The starting design was a 126-residue nanobody that sat against the helices and adjoining loops of a pyocin activator PrtN family protein from Pseudomonadota.

Target: MSISLREAFLDAILDGTLGKGLLVTRQEVIALFPGFSENYKKVFLSNSEMSTATHSPTYKKFTQRVSDGIYRVHPQVLVERLSEREQQLAG

Starting nanobody: EVQLLESGGGEVQPGGSLRLSCAASGFTGFILLMSWYRQAPGKQREWVSTITSGGILMYAESVKGRFTISRDNAKNTLYLQMSSLRAEDTAVYYCAAIELVPIDPSGSRLRANLYWGQGTLVTVKP

The predicted pose of the binder on its target:
């Protein structure tokens, strides 16, 4: 099974390759994930942006725009990704 | 063995303050982040606050301006200073940590481990 961009992105943060201080850039996503289309990578962080009215992330909405092309990743999604990986290994 | 031990919970009047502590021990790797979560009876566990290894502090909107997260690296202890407490803050509060541990001698491969404490109860009187 191929891994989604969401999964590859979160796993890169969890392995220390990406997201110093949970800050990531659009250019980093474009540079680090060659198995995905350029158009998808260009919009991934903005398409994953949480509503300003929500207090918690959803599965698909977990970034917060800090400035142009710079996003912060909500830490809860990393906890959830680790839980998903543990369930997948058990399955 | 990694342990996260919370303390500081108790009963408090509305508008009151409490300071929660989480004593951490047994880590062999790099701590990516530490967080506070809470769970009220019958509700899903809710993220409250996170401090990253780089010192970035993050808060849920419901607690901004009232709660302050901090970490004493010398004591390996995480804190949550809670003020202006409200009835909706009543919950069991949990400490969590994500550790990155090398799985080979070169350190080029890492494993992320998630740890939880047992929780400490905060009750804000009605």
């Amino acid at each position: 099974m191929s891994i989604s961009l969401r999964e590859a992105f979160l796993d890169a943060i969890l392995d220390g390759t990406l997201g110093k201080g949970l800050l990531v850039t659009r250019q980093e996503v474009i540079a680090l994930f060659p198995g995905f289309s350029e158009n998808y990578k260009k919009v991934f962080l903005s398409n994953s942006e949480m509503s300003t009215a929500t207090h918690s992330p959803t599965y698909k909405k977990f970034t917060q725009r800090v400035s142009d092309g710079i996003y912060r990743v909500h830490p809860q999604v990393l906890v959830e990704r680790l839980s998903e990986r543990e369930q997948q290994l058990a399955g | 063995e990694v342990q996260l031990l919370e303390s500081g919970g108790g009963e408090v009047q509305p508008g009151g303050s409490l300071r929660l502590s989480c004593a951490a021990s047994g880590f062999t790797g790099f701590i990516l982040l530490m967080s506070w979560y809470r769970q009220a009876p019958g509700k899903q566990r809710e993220w409250v606050s996170t401090i990253t290894s780089g010192g970035i502090l993050m808060y849920a909107e419901s607690v901004k301006g009232r709660f302050t997260i901090s970490r004493d690296n010398a004591k390996n202890t995480l804190y949550l200073q809670m003020s202006s407490l409200r009835a909706e803050d009543t919950a069991v509060y949990y400490c969590a940590a994500i550790e990155l541990v090398p799985i080979d001698p070169s350190g080029s491969r890492l494993r992320a481990n998630l740890y939880w404490g047992q929780g400490t109860l905060v009750t804000v009187k009605p």

All structures were modeled, so every effect on binding is a prediction, not a measurement. Residues are numbered sequentially along each chain, not by an antibody scheme, and belong to the binder unless assigned to the target.

In CDR3, I98, A112 and L114 covered a hydrophobic helical patch made of target L14, L78, V79 and L82, while L110 lay against target D15. In CDR2, T50, T52 and M58 met target G21, L22, R72 and P75. From the framework, W47 rested on target H74, P75 and Q76, and W116 on target V79. This design was the first baseline.

Trial 1 examined L114->Y. Predicted binding was diminished. The leucine had rested on target V79 and L82, and the variant could not be placed with confidence. A larger, polar-tipped ring may have suited this surface less well, and L114 was kept.

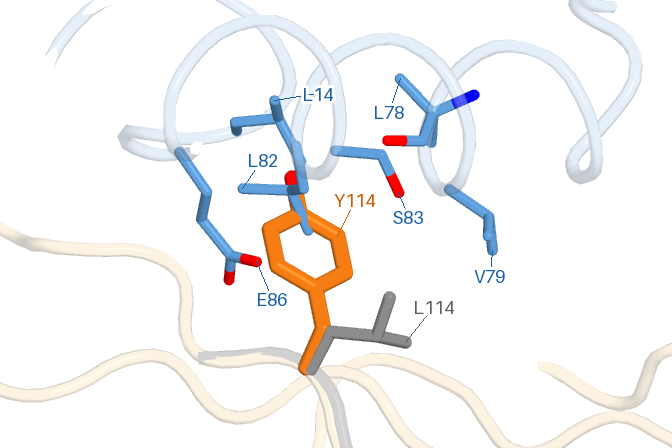
L114->Y is overlaid on the earlier pose near target V79, L82, S83 and E86, with the old side chain gray, the new one orange and target residues blue. The close-ups each come from a single predicted structure, whose polar contacts are dashed; the text follows the consensus of the predictions, so the two can differ.

Trial 2 introduced I56->Y + A112->I. The computed outcome was a decline in binding. I56 had only grazed target G21 and R72, whereas A112 had nestled against target L14 and L82. Isoleucine may have crowded that space, but with two mutations and no reliable pose, the cause remained open. Neither was retained.

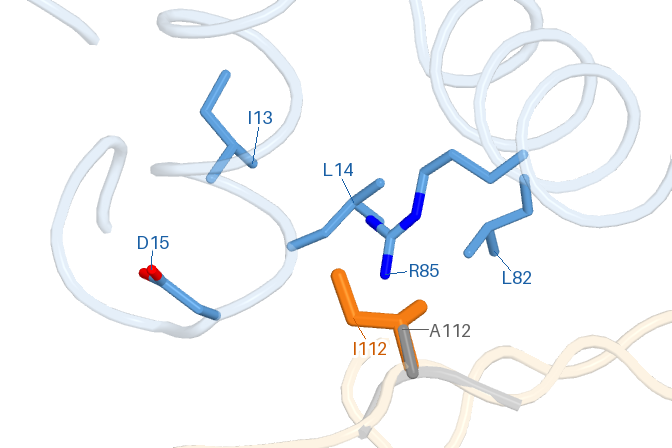
A112->I is overlaid on the earlier pose beside target L14, D15 and L82.

In trial 3, I98->L + L100->V was predicted to impair binding. I98 had contacted target L14, L78 and L82, while L100 had just brushed target L14. Both replacements were hydrophobic, suggesting that shape mattered, although the pose was uncertain and neither was tested alone. The baseline stood.

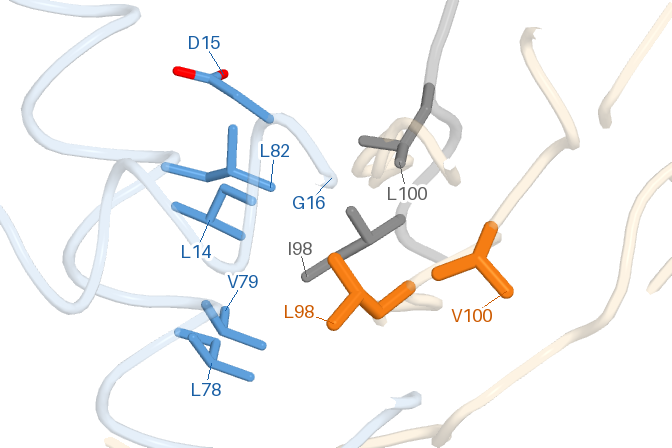
I98->L + L100->V is shown with target L14, L78, V79 and L82.

In trial 4, I56->L + N113->F made modeled binding stronger. In CDR2, L56 settled against target R72, which isoleucine had scarcely reached; arginine's hydrocarbon stem can support such nonpolar contact. In CDR3, F113 lightly touched target L82, where asparagine had lacked a steady partner. Either mutation could have supplied the gain, and both entered the baseline.

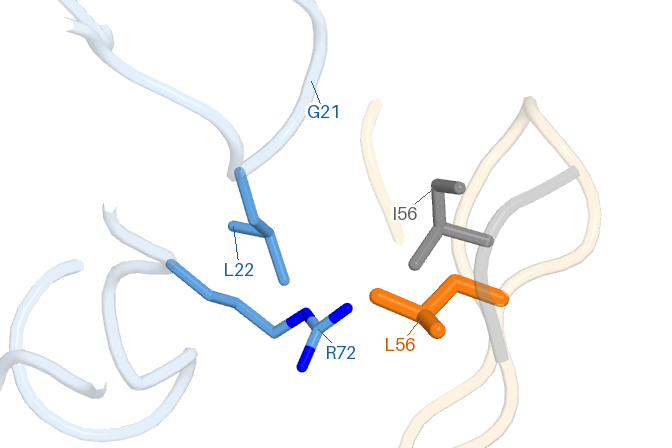
I56->L is shown with target G21, L22 and R72.

Trial 5 evaluated F113->L, and the prediction was unfavorable. Leucine lost the glancing contact with target L82, though so marginal a contact was thin evidence for a cause. F113 stayed.

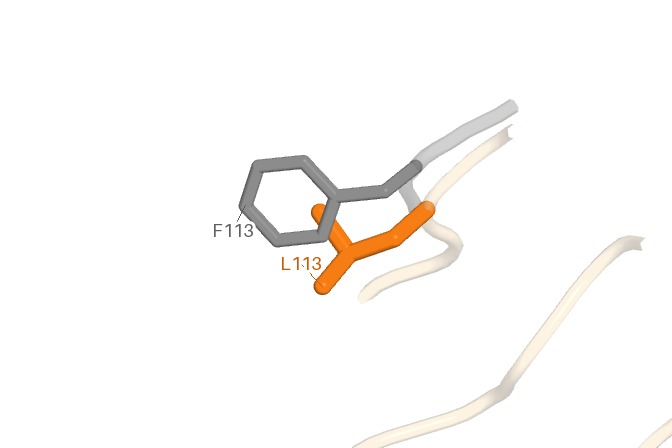
F113->L is shown with no target residue close enough to draw.

Trial 6 set F113->Y against the baseline, and predicted binding was about the same. Tyrosine also lacked steady target contact, so losing the touch on target L82 did not explain the leucine result. The position may instead have favored an aromatic ring, perhaps to support the loop's shape. F113 was again kept.

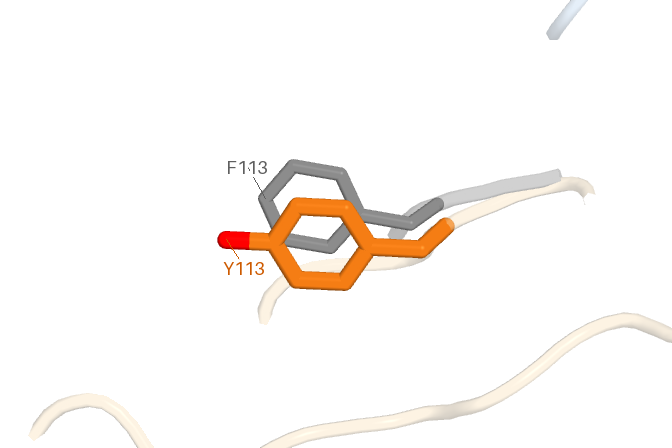
F113->Y is shown without target residues, none being near enough.

Trial 7 examined L56->D + A112->N. Predicted binding was greatly diminished. Yet D56 formed a salt bridge with target R72, and N112 hydrogen-bonded to the backbone of target I13 and L14 while still contacting target L14 and L82. L110 also gained a backbone hydrogen bond with target G16, but R111 came close to the like-charged target R85. That repulsion, or the cost of stripping water from the new polar groups, may have outweighed the added bonds. The pair was dropped.

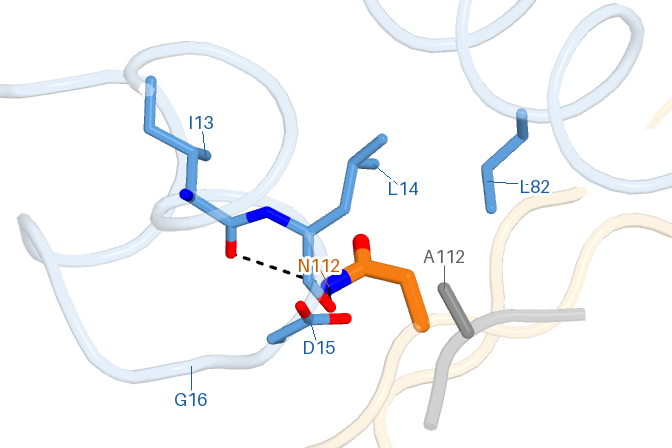
A112->N is shown with target I13, L14, G16 and L82.

Trial 8 introduced I98->M. The computed outcome was a steep decline in binding. In the baseline, I98 reached target L14, L78, V79 and L82; the variant had no dependable pose. Compact, branched isoleucine probably fitted the center of this patch better than long, flexible methionine, and it was retained.

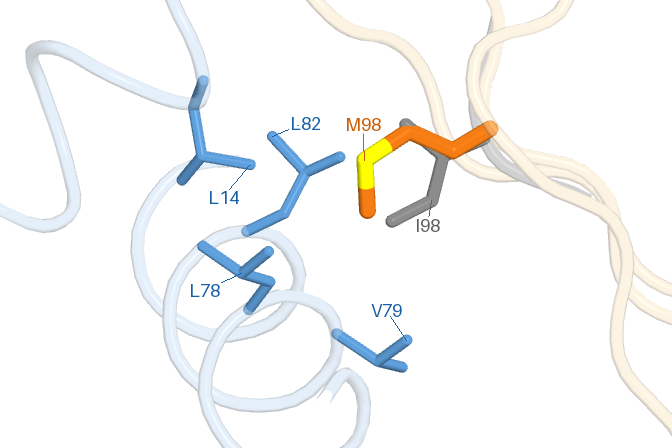
I98->M is shown with target L14, L78, V79 and L82.

In trial 9, S53->G was predicted to improve binding. Neither residue at this CDR2 position touched the target steadily, and elsewhere Y37 lost contact with target V79, so the contacts did not explain the gain. Glycine may have allowed a more comfortable backbone turn. G53 joined the baseline.

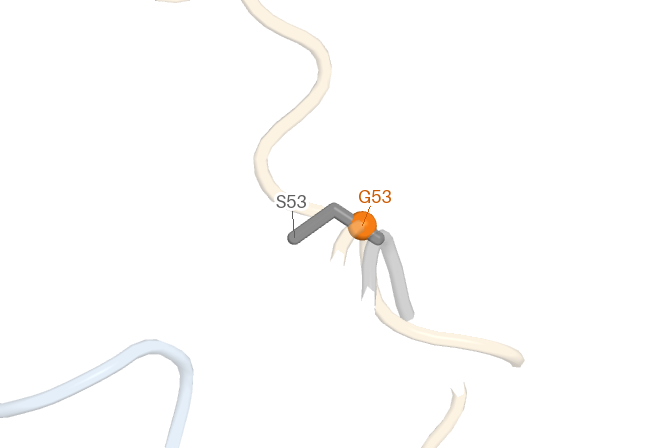
S53->G is shown with no target residue within drawing distance.

In trial 10, L114->V made modeled binding much weaker. Leucine had spanned target V79 and L82, whereas valine reached only the latter. Being one carbon shorter and branched nearer the backbone apparently left part of the patch uncovered. L114 remained.

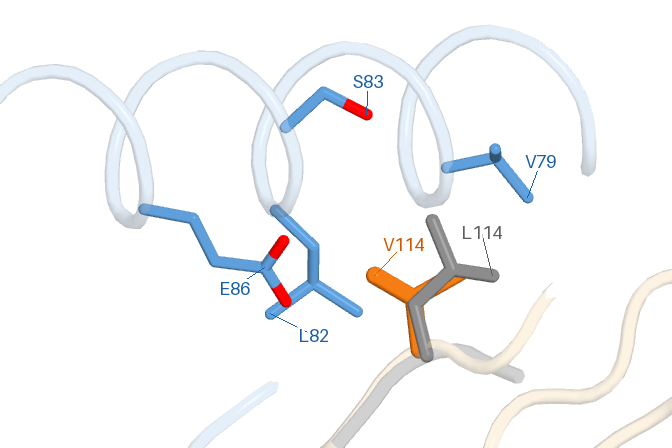
L114->V is shown with target V79, L82, S83 and E86.

Trial 11 evaluated L100->Q, and the prediction was favorable. This CDR3 leucine had merely skimmed target L14, but glutamine hydrogen-bonded to the backbone of target I13 and L14. L110 also gained contact with target G16. Backbone carbonyls near a helix end are often free to accept hydrogen bonds, which may explain why an amide suited this spot. Q100 was carried forward.

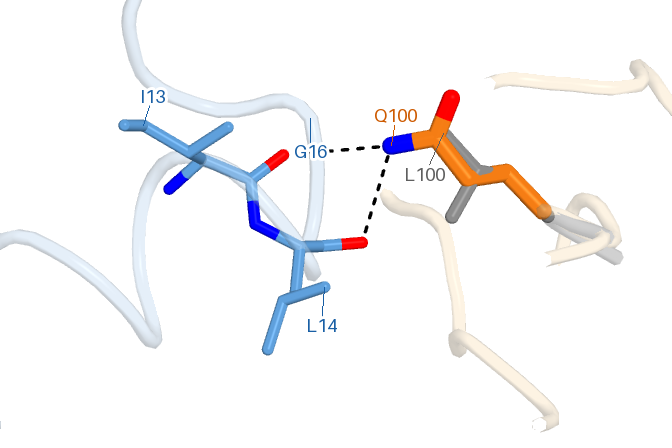
L100->Q is shown with target I13, L14 and G16.

Trial 12 compared L56->E + L110->R with the baseline, and expected binding was essentially unchanged. E56 still lay against target R72 and added a salt bridge to it. R110 preserved the backbone hydrogen bond with target D15 but gave up leucine's packing against target D15 and G16. A gain and a loss may have canceled, or both may have been small. Neither mutation was adopted.

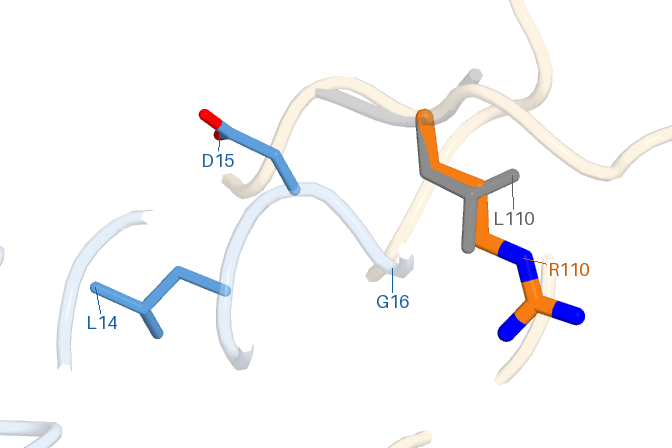
L110->R is shown with target L14, D15 and G16.

Trial 13 examined T52->Y + Q100->K. Predicted binding was sharply diminished. T52 had leaned on target L22, and Q100 had bonded to the backbone of target I13 and L14. Tyrosine may have been too bulky, or lysine a poor substitute for the amide, but no trustworthy pose emerged to distinguish these possibilities. The baseline held.

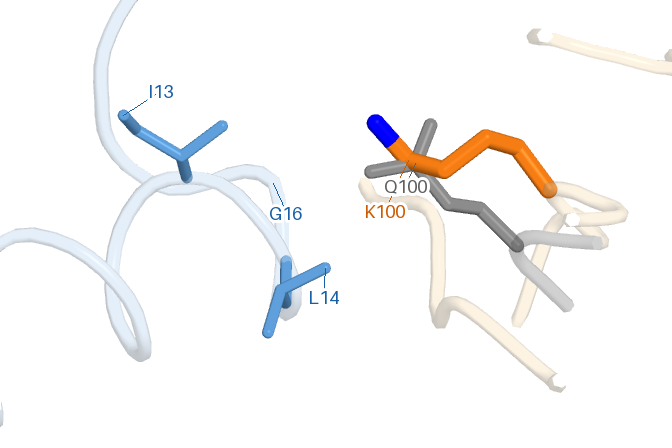
Q100->K is shown with target I13, L14 and G16.

Trial 14 introduced L114->P. The computed outcome was a large decline in binding. Proline kept contact with target L82 but not target V79. W116 also lost target V79, and L110 no longer packed against target G16. These wider losses suggested that proline's constrained backbone disturbed the end of CDR3. It was discarded.

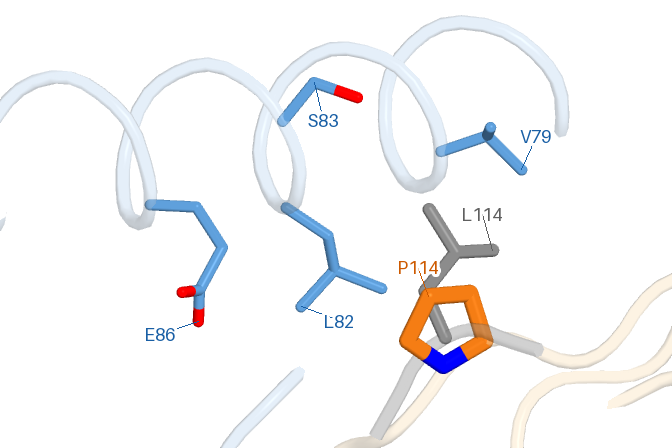
L114->P is shown with target V79, L82, S83 and E86.

In trial 15, L114->Y, now made on the updated baseline, was predicted to impair binding. Tyrosine lay against target L82, S83 and E86 and hydrogen-bonded to that glutamate. Like valine and proline, however, it missed target V79, and its new contacts apparently did not make up the loss. Leucine was kept.

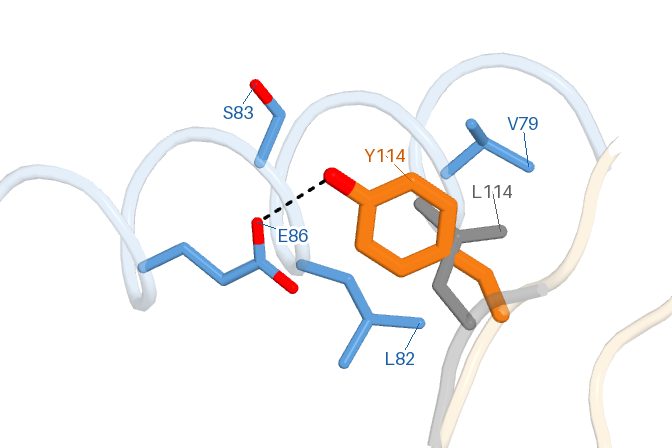
L114->Y is shown with target V79, L82, S83 and E86.

In trial 16, L33->N + L56->F left modeled binding about the same. In CDR1, L33 had rested on target P75, whereas asparagine only brushed target L22 and P75. F56 lay against target R72 as leucine had. Elsewhere, Y37 regained contact with target V79 and I98 lost target L14. These shifts may have offset one another, and neither mutation was carried forward.

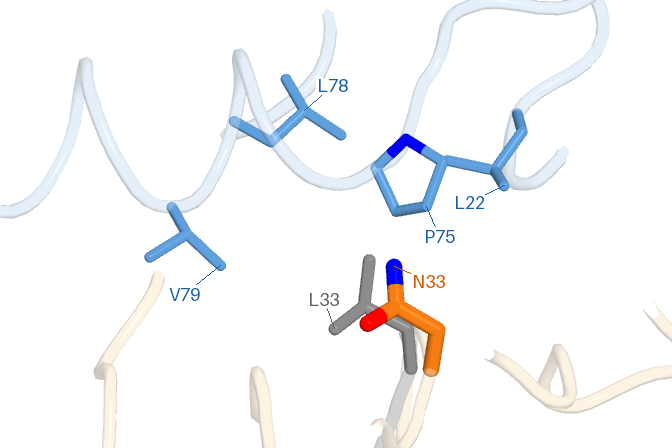
L33->N is shown with target L22, P75, L78 and V79.

The best design overall was the baseline from trial 11, carrying S53->G + I56->L + L100->Q + N113->F. Its predicted binding ranked far above that of the start, and its interface was modeled with confidence.

Final nanobody: EVQLLESGGGEVQPGGSLRLSCAASGFTGFILLMSWYRQAPGKQREWVSTITGGGLLMYAESVKGRFTISRDNAKNTLYLQMSSLRAEDTAVYYCAAIEQVPIDPSGSRLRAFLYWGQGTLVTVKP

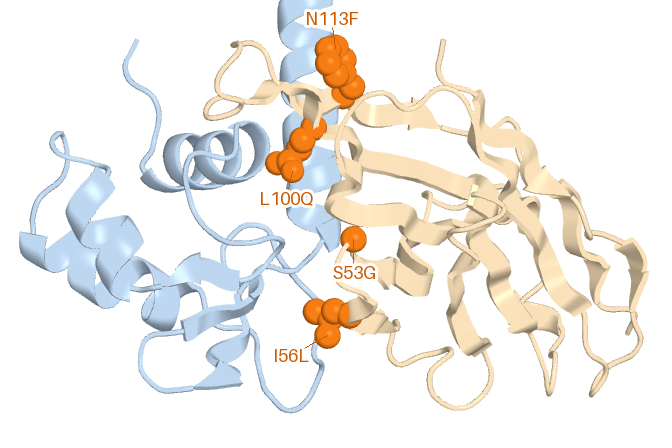
The final complex is shown with the target pale blue, the binder pale orange and the side chains that differ from the start as orange spheres.

For this target, the predictions favored closely fitted hydrophobic side chains over target L14, L78, V79 and L82: isoleucine at binder position 98, leucine at 114 reaching target V79 alongside W116, and probably a small residue at 112. At the patch's edge, they favored glutamine at 100 to bond with the target backbone, with L110 lying along target D15 and G16. On the other side, L33, W47, T50 and M58 surrounded target P75, while L32 and T52 met target G21 and L22. Position 56, facing target R72, carried leucine but appeared tolerant. Glycine at 53 and an aromatic ring at 113 were preferred despite little or no direct contact.

The predictions argued against methionine at 98 and against shorter, rigid or bulkier replacements at 114. Less certainly, because the mutations came in pairs, they disfavored larger residues at 52 and 112 and lysine at 100. Added hydrogen bonds and salt bridges did not reliably improve predicted binding; the one clear polar gain came where no substantial hydrophobic contact had to be given up.